# Tuning a nanobody against VHS1009

The target is the VHS1009 protein, or possibly one domain of it: MLNQKWRELIKKHTGEDVKAFTVGDNQLLVKVSDMFQGLNVMGFFTEQGKTIDVREDGLLITLD

Its binding site is mostly helical, with contributions from strands and loops, and mixes hydrophobic, polar and charged side chains.

The starting binder is a 126-residue nanobody: EVQLVESGGGLVQPGGSLRLSCAASGRLSSFDLLAWYRQAPGKGRELVAGILPRDAAMYADSVKGRFTISRDNAKNTLYLQMNSLRPEDTAVYYCAAFRSPRPGFYSLRPDDMSYWGQGTLVTVSS

Backbone model:
């Protein structure tokens, strides 16, 4: 799964330009610059039913 | 129309704890985001913590590890547990709720909260 596809979807649904990195086979680490960006990205993935782990280094999203 | 009412504020010594509550007249589960803001004297209002459906939460760096946002949908109440309080936590604390006007799109801005409480004062002083 390509991080570029997810970055484009995040931009489309939240307006946020974020850095994102694939982790292992099914996770995405999303870097966020402030709480509002973080909450917008979390809202998007929560509606998609994805698991979110809020870490010091970003939002770790389990995609499936 | 939803009303939000905060309680639990007061005077506490540094290092102490308080739990704030926010009672809602409408269903808390109907909101896309529930949040606590605070406003210190002479400063702007700042977002302290937010909680989403399924209880994903995010915190300001200044409160991480000390504050916990939570909710009890059965009691229709949002909470903020504040531990290890410091004088700089002195502020009026506001409960807020947001409902996106466009499902599937999340473009929250600082002033976009749909409902605000009246605030509860927390003073941290020796």
């Amino acid at each position: 799964m390509l991080n570029q596809k997810w970055r484009e979807l995040i931009k489309k649904h939240t307006g946020e330009d974020v850095k994102a990195f694939t982790v292992g086979d099914n996770q995405l680490l999303v870097k966020v610059s402030d709480m509002f960006q973080g909450l917008n990205v979390m809202g998007f993935f929560t509606e998609q039913g994805k698991t979110i782990d809020v870490r010091e280094d970003g939002l770790l999203i389990t995609l499936d | 129309e939803v009303q939000l009412v905060e309680s639990g504020g007061g005077l506490v010594q540094p290092g102490g704890s308080l739990r704030l509550s926010c009672a809602a007249s409408g269903r808390l589960s109907s909101f896309d985001l529930l949040a606590w803001y605070r406003q210190a004297p002479g400063k702007g209002r700042e977002l302290v913590a937010g909680i989403l459906p399924r209880d994903a939460a995010m915190y300001a760096d200044s409160v991480k590890g000390r504050f916990t946002i939570s909710r009890d949908n059965a009691k229709n109440t949002l909470y903020l547990q504040m531990n290890s309080l410091r004088p700089e936590d002195t502020a009026v604390y506001y409960c807020a709720a947001f409902r996106s006007p466009r499902p599937g799109f999340y473009s929250l801005r600082p002033d976009d909260m749909s409902y605000w409480g009246q605030g509860t004062l927390v003073t941290v002083s020796s």

Numbering is sequential along each chain. Every structure and outcome here reflects a prediction model's reading of the interface, not a laboratory measurement. All mutations are in the binder, and each design is built from and compared with the incumbent, the best design so far.

## Design 1

Q: What does Leu52Val in CDR2 do?

A: It ranks higher and becomes the incumbent. Valine keeps leucine's contacts with target Met42 and Gly43, although the binder's Gly104 backbone loses a hydrogen bond to target Glu47. A compact hydrophobic side chain may fit more easily against this helix.

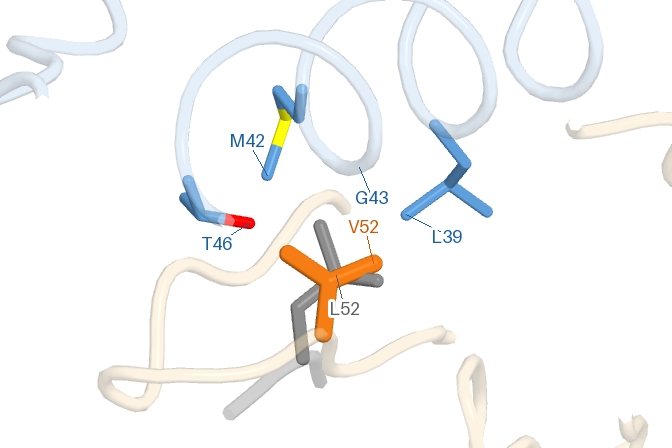
Leu52Val, with the old side chain gray, the new one orange, and target Leu39, Met42, Gly43 and Thr46 blue. Here and below, any dashes link polar atoms that lie close in one sampled model; the description keeps to bonds found in a majority of the models.

## Design 2

Q: How does Arg109Glu in CDR3 fare?

A: It is expected to reduce affinity sharply and is dropped. Arginine forms a salt bridge with target Glu16, whereas glutamate only grazes target Phe36, and contacts elsewhere loosen. Reversing the charge probably replaces attraction with repulsion.

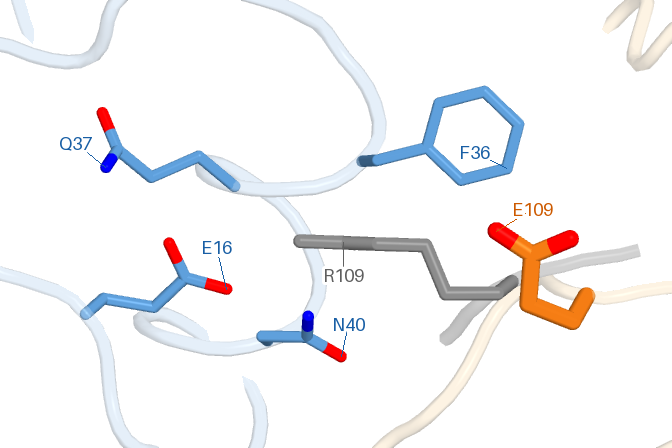
Arg109Glu beside target Glu16, Phe36 and Asn40.

## Design 3

Q: What follows from Arg54Met and Ala56Arg in CDR2, with Tyr106Lys in CDR3?

A: The design underperforms in silico, so the incumbent stays. Lysine keeps the backbone hydrogen bond with target His13 but loses tyrosine's contacts with target Asn40, Gly43 and Phe44. Binder Met54 trades a hydrogen bond to target Thr46 for packing, while binder Arg56 engages target Met42, Thr46 and Ile52. The losses may outweigh the gains, but no mutation is isolated.

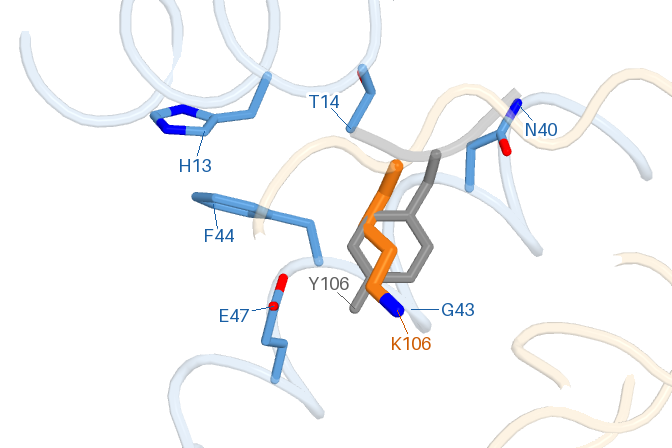
Tyr106Lys among target His13, Asn40, Gly43, Phe44 and Glu47.

## Design 4

Q: How do Ala56Val in CDR2 and Phe98Tyr and Phe105Tyr in CDR3 perform together?

A: They outperform the incumbent in silico and are all carried forward. Valine reaches target Met42 and Ile52, a hydrophobic patch that alanine hardly uses. The binder's ring at 105 stays on target His13 while shifting from Thr14 to Lys12, and binder Tyr98 makes no lasting contact. Better hydrophobic coverage is plausible, though the credit belongs to the set.

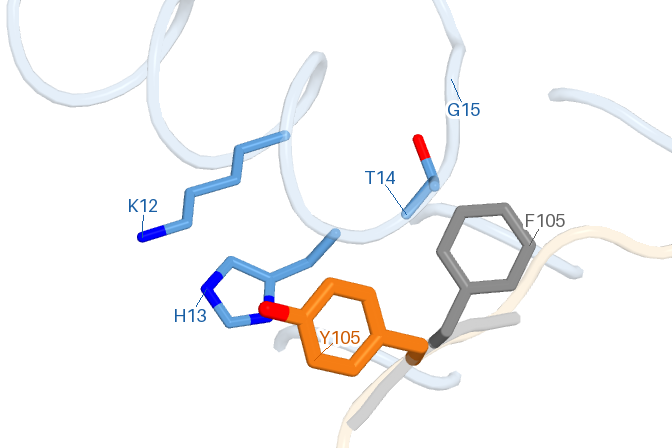
Phe105Tyr near target Lys12, His13 and Thr14.

## Design 5

Q: What is the effect of Ser107Arg in CDR3?

A: It is predicted to be harmful and is not kept. Serine skims target Thr14 and Asn40; arginine rests on Thr14 and hydrogen-bonds to the target's Lys12 backbone. However, binder Tyr105 loses its hold on target Lys12 and His13, suggesting that the long side chain displaces a useful neighbor.

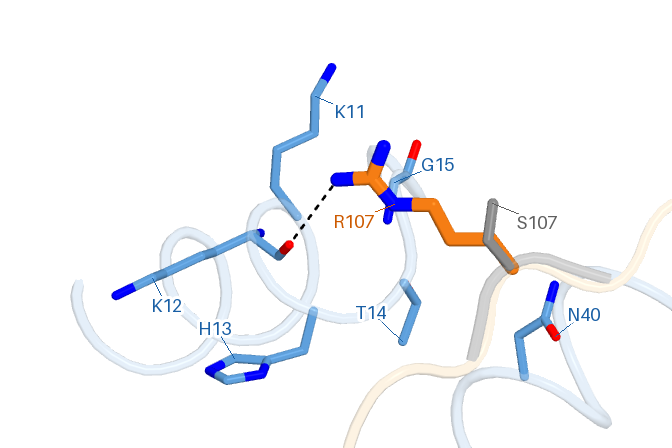
Ser107Arg with target Lys12, His13, Thr14 and Asn40.

## Design 6

Q: Where does a design with Arg54Ser and Tyr59Trp in CDR2 and Tyr105Thr in CDR3 rank?

A: It ranks lower and is set aside. Serine gains a hydrogen bond to target Thr46, and tryptophan, like tyrosine, only brushes target Met35. Threonine gives up the ring's packing against target Lys12 and His13, a possible cause that this combination cannot confirm.

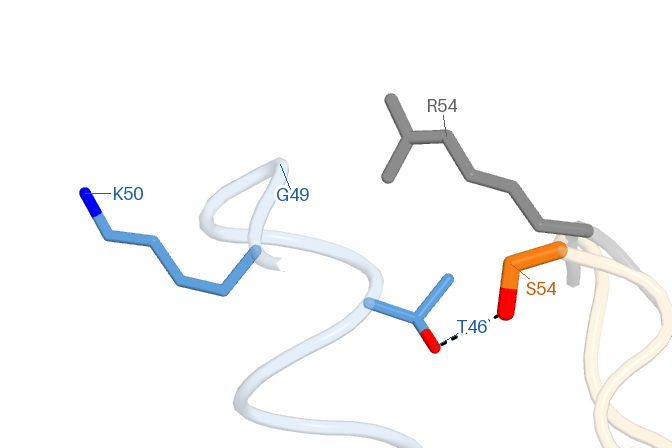
Arg54Ser near target Thr46, Gly49 and Lys50.

## Design 7

Q: What happens with Leu33Gly in CDR1, Arg54Thr in CDR2 and Pro110Gly in CDR3?

A: The design underperforms badly in silico and is discarded. It cannot be placed reliably on the target, so its contacts are unknown. In the incumbent, the leucine meets target Leu39, the proline meets target Phe36, and the arginine makes only glancing contact. The glycines may remove packing and loosen the loops.

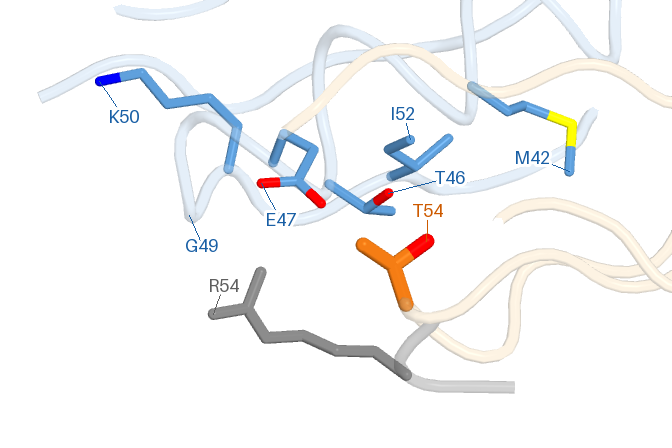
Arg54Thr, laid onto the earlier design's pose, near target Thr46, Gly49 and Lys50.

## Design 8

Q: How does Val52Asn in CDR2 affect the design?

A: It is expected to reduce affinity, so valine stays. Asparagine retains contact with target Met42 and adds a hydrogen bond to target Thr46, and nearby binder residues gain packing. These gains do not explain the result; perhaps stripping water from the amide costs more than the bond repays.

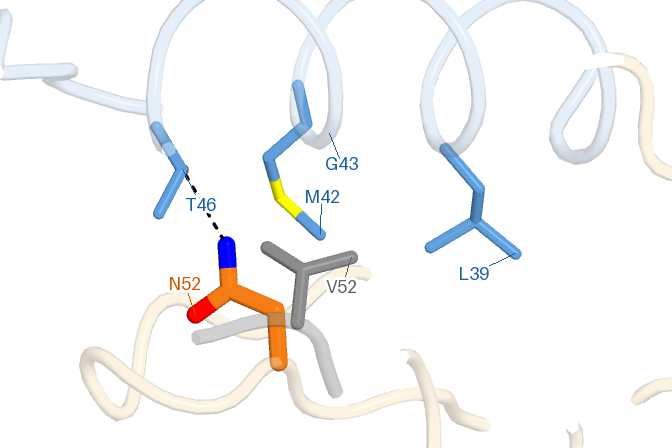
Val52Asn beside target Met42, Gly43 and Thr46.

## Design 9

Q: What comes of Pro110Arg in CDR3?

A: Predicted to be helpful, it joins the incumbent. Proline's contact with target Phe36 disappears and arginine finds no steady partner, but binder Leu108 now leans on target Leu39. The benefit may be indirect, through a change in loop shape.

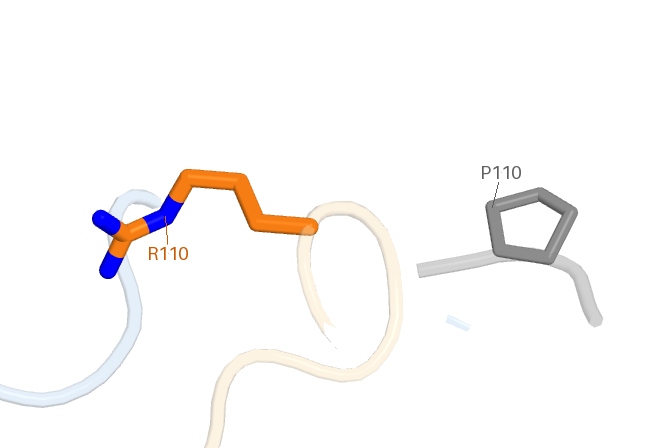
Pro110Arg, with the old binder laid onto the new pose and no target residue close enough to draw.

## Design 10

Q: How does Gly50Thr in CDR2 compare with the incumbent?

A: It ranks far lower, and glycine is retained. Glycine scarcely reaches target Met35 and Leu39, whereas threonine presses against Leu39, and binder Pro53 and Met58 add contacts. The contacts alone do not explain the drop; a side chain here may crowd the interface or strain the nanobody.

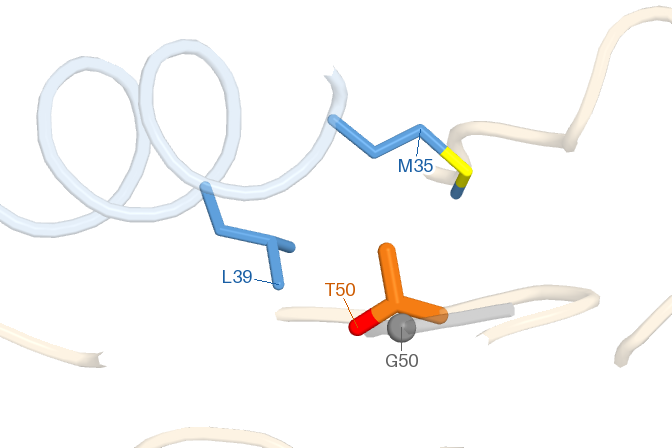
Gly50Thr next to target Met35 and Leu39.

## Design 11

Q: What do Val52Ile and Tyr59Phe in CDR2 do alongside Tyr106Ala in CDR3?

A: The trio is predicted to be very harmful and is rejected. Alanine loses tyrosine's packing along target Asn40, Gly43 and Phe44, plus the backbone bond with target His13. Isoleucine keeps target Met42 but not Gly43, and phenylalanine remains peripheral. Weaker CDR3 anchoring may contribute, though the effects cannot be separated.

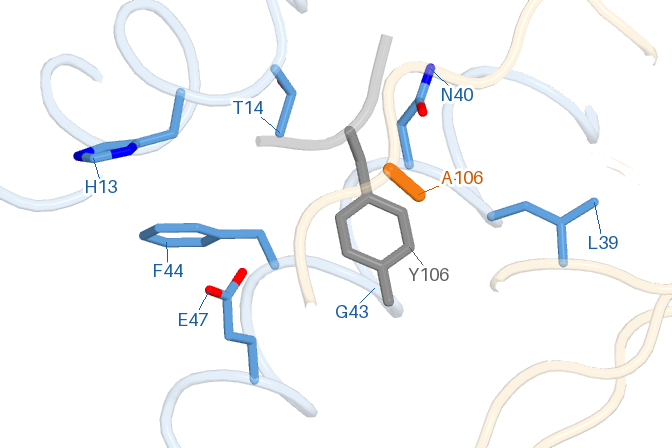
Tyr106Ala among target His13, Asn40, Gly43 and Phe44.

## Design 12

Q: What does Asp32Asn in CDR1 do?

A: It is predicted to be harmless but no better, so the incumbent stands. Asparagine removes a negative charge near target Glu47. Binder Val52 and Pro53 gain contact with target Thr46 while binder Leu108 leaves target Leu39, changes that may offset each other.

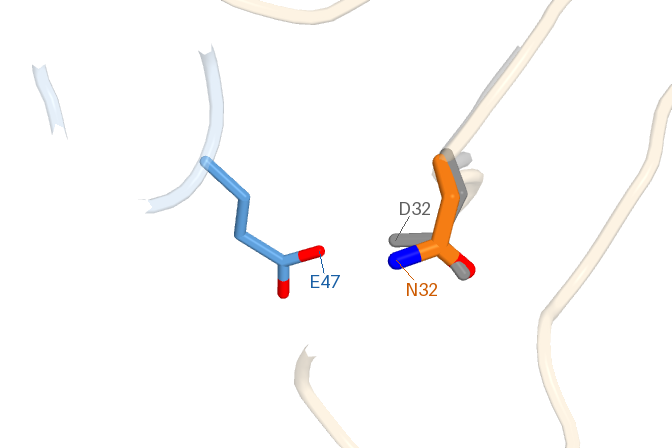
Asp32Asn beside target Glu47.

## Design 13

Q: How do Arg54Gln and Ala57Ser in CDR2 fare with Tyr106Asn in CDR3?

A: They rank about level with the incumbent and are not adopted. Asparagine keeps only target Asn40 among tyrosine's partners, glutamine moves from arginine's target Gly49 contact to Thr46, and serine stays marginal. Binder Pro103 now meets target Glu47, and binder Tyr105 hydrogen-bonds to target His13. Such gains may compensate for the missing ring.

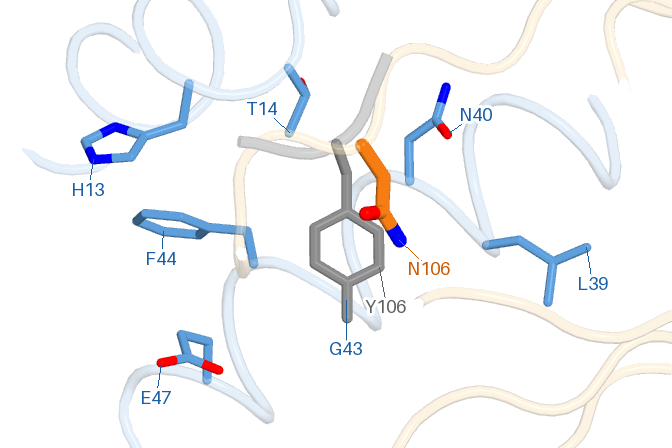
Tyr106Asn with target His13, Asn40, Phe44 and Glu47.

## Design 14

Q: What results from Asp32Asn in CDR1, Pro53Ser in CDR2 and Ser100Pro in CDR3?

A: The combination is expected to enhance affinity and becomes the incumbent. Asparagine hydrogen-bonds to target Thr46, and binder Ser53 and Val52 close in on the same residue. The new proline just brushes target Glu47, while binder Gly104 switches its backbone bond from target His13 to Glu47. Since Asp32Asn alone is neutral, the gain appears to need at least one of its companions.

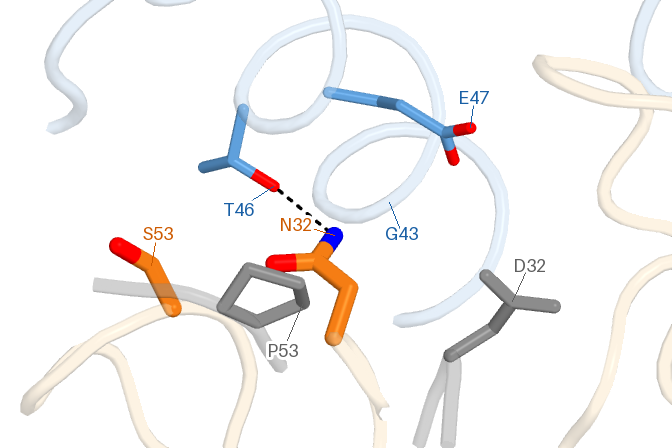
Asp32Asn and Pro53Ser near target Gly43, Thr46 and Glu47.

## Design 15

Q: What is predicted for Gly50Asp and Ala57Lys in CDR2 with Tyr106Ile in CDR3?

A: The design ranks far lower and is abandoned. No dependable binding geometry emerges. The original glycine and alanine have little target contact, whereas tyrosine lies along the target helix from Asn40 to Glu47. A charge near hydrophobic target Met35 and Leu39 could be costly, as could replacing the ring.

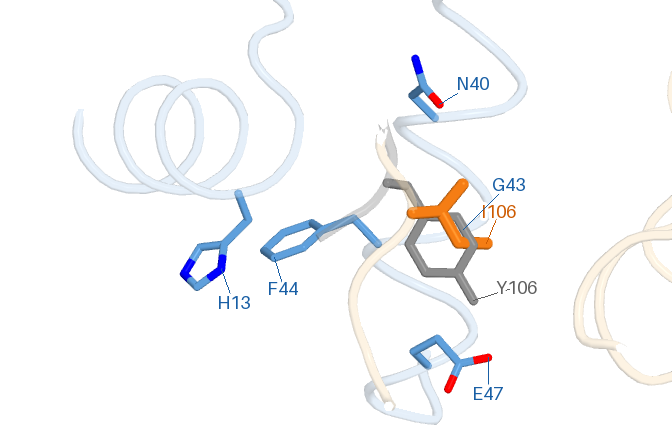
Tyr106Ile with target His13, Asn40, Gly43, Phe44 and Glu47.

## Design 16

Q: How does the design respond to Asn32Ser in CDR1, Val56Ile in CDR2 and Arg110Ala in CDR3?

A: It underperforms by a wide margin in silico, leaving the incumbent in place. Binder positions 32 and 53 both let go of target Thr46, although binder Arg54 gains hydrogen bonds to the target backbone. Isoleucine preserves valine's contacts with target Met42 and Ile52, and alanine loses a faint touch on target Phe36. Releasing Thr46 may matter, but no single mutation can be blamed.

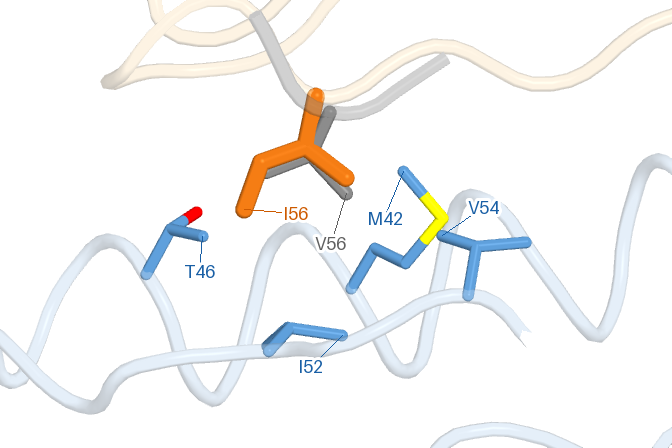
Val56Ile beside target Met42, Thr46 and Ile52.

## The best design

Design 14 is the best overall and ranks far higher than the start. It carries Asp32Asn, Leu52Val, Pro53Ser, Ala56Val, Phe98Tyr, Ser100Pro, Phe105Tyr and Pro110Arg, and its interface is predicted with confidence.

Its sequence is: EVQLVESGGGLVQPGGSLRLSCAASGRLSSFNLLAWYRQAPGKGRELVAGIVSRDVAMYADSVKGRFTISRDNAKNTLYLQMNSLRPEDTAVYYCAAYRPPRPGYYSLRRDDMSYWGQGTLVTVSS

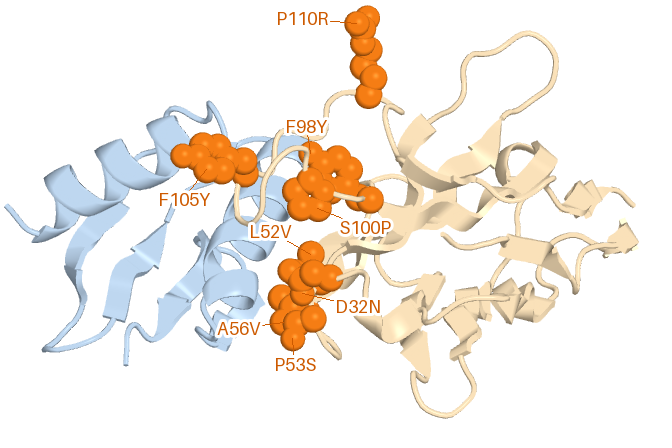
The final complex, with the target pale blue, the binder pale orange and side chains that differ from the start as orange spheres.

## What this target wants

The predictions favor hydrophobic coverage of target Met35, Phe36, Leu39, Met42 and Ile52, supplied by binder Leu33, framework Leu47, Val52, Val56, Met58 and Leu108. At binder position 52, compact valine outranks both leucine and asparagine.

They also favor specific polar partners. Binder Arg109 pairs with target Glu16, and binder Asn32 and Ser53 engage target Thr46, though those two are supported only as part of a set. In CDR3, an aromatic ring at 105 covers target His13. Binder Tyr106 lies along the helix and hydrogen-bonds to target His13 and Glu47, although asparagine is tolerated there in one combination. Arginine is preferred to proline at binder position 110 despite little direct contact.

The predictions argue against a negative charge at binder position 109, arginine at 107 and replacing the glycine at 50. Added contacts alone are a poor guide, since several designs gain them and still rank lower.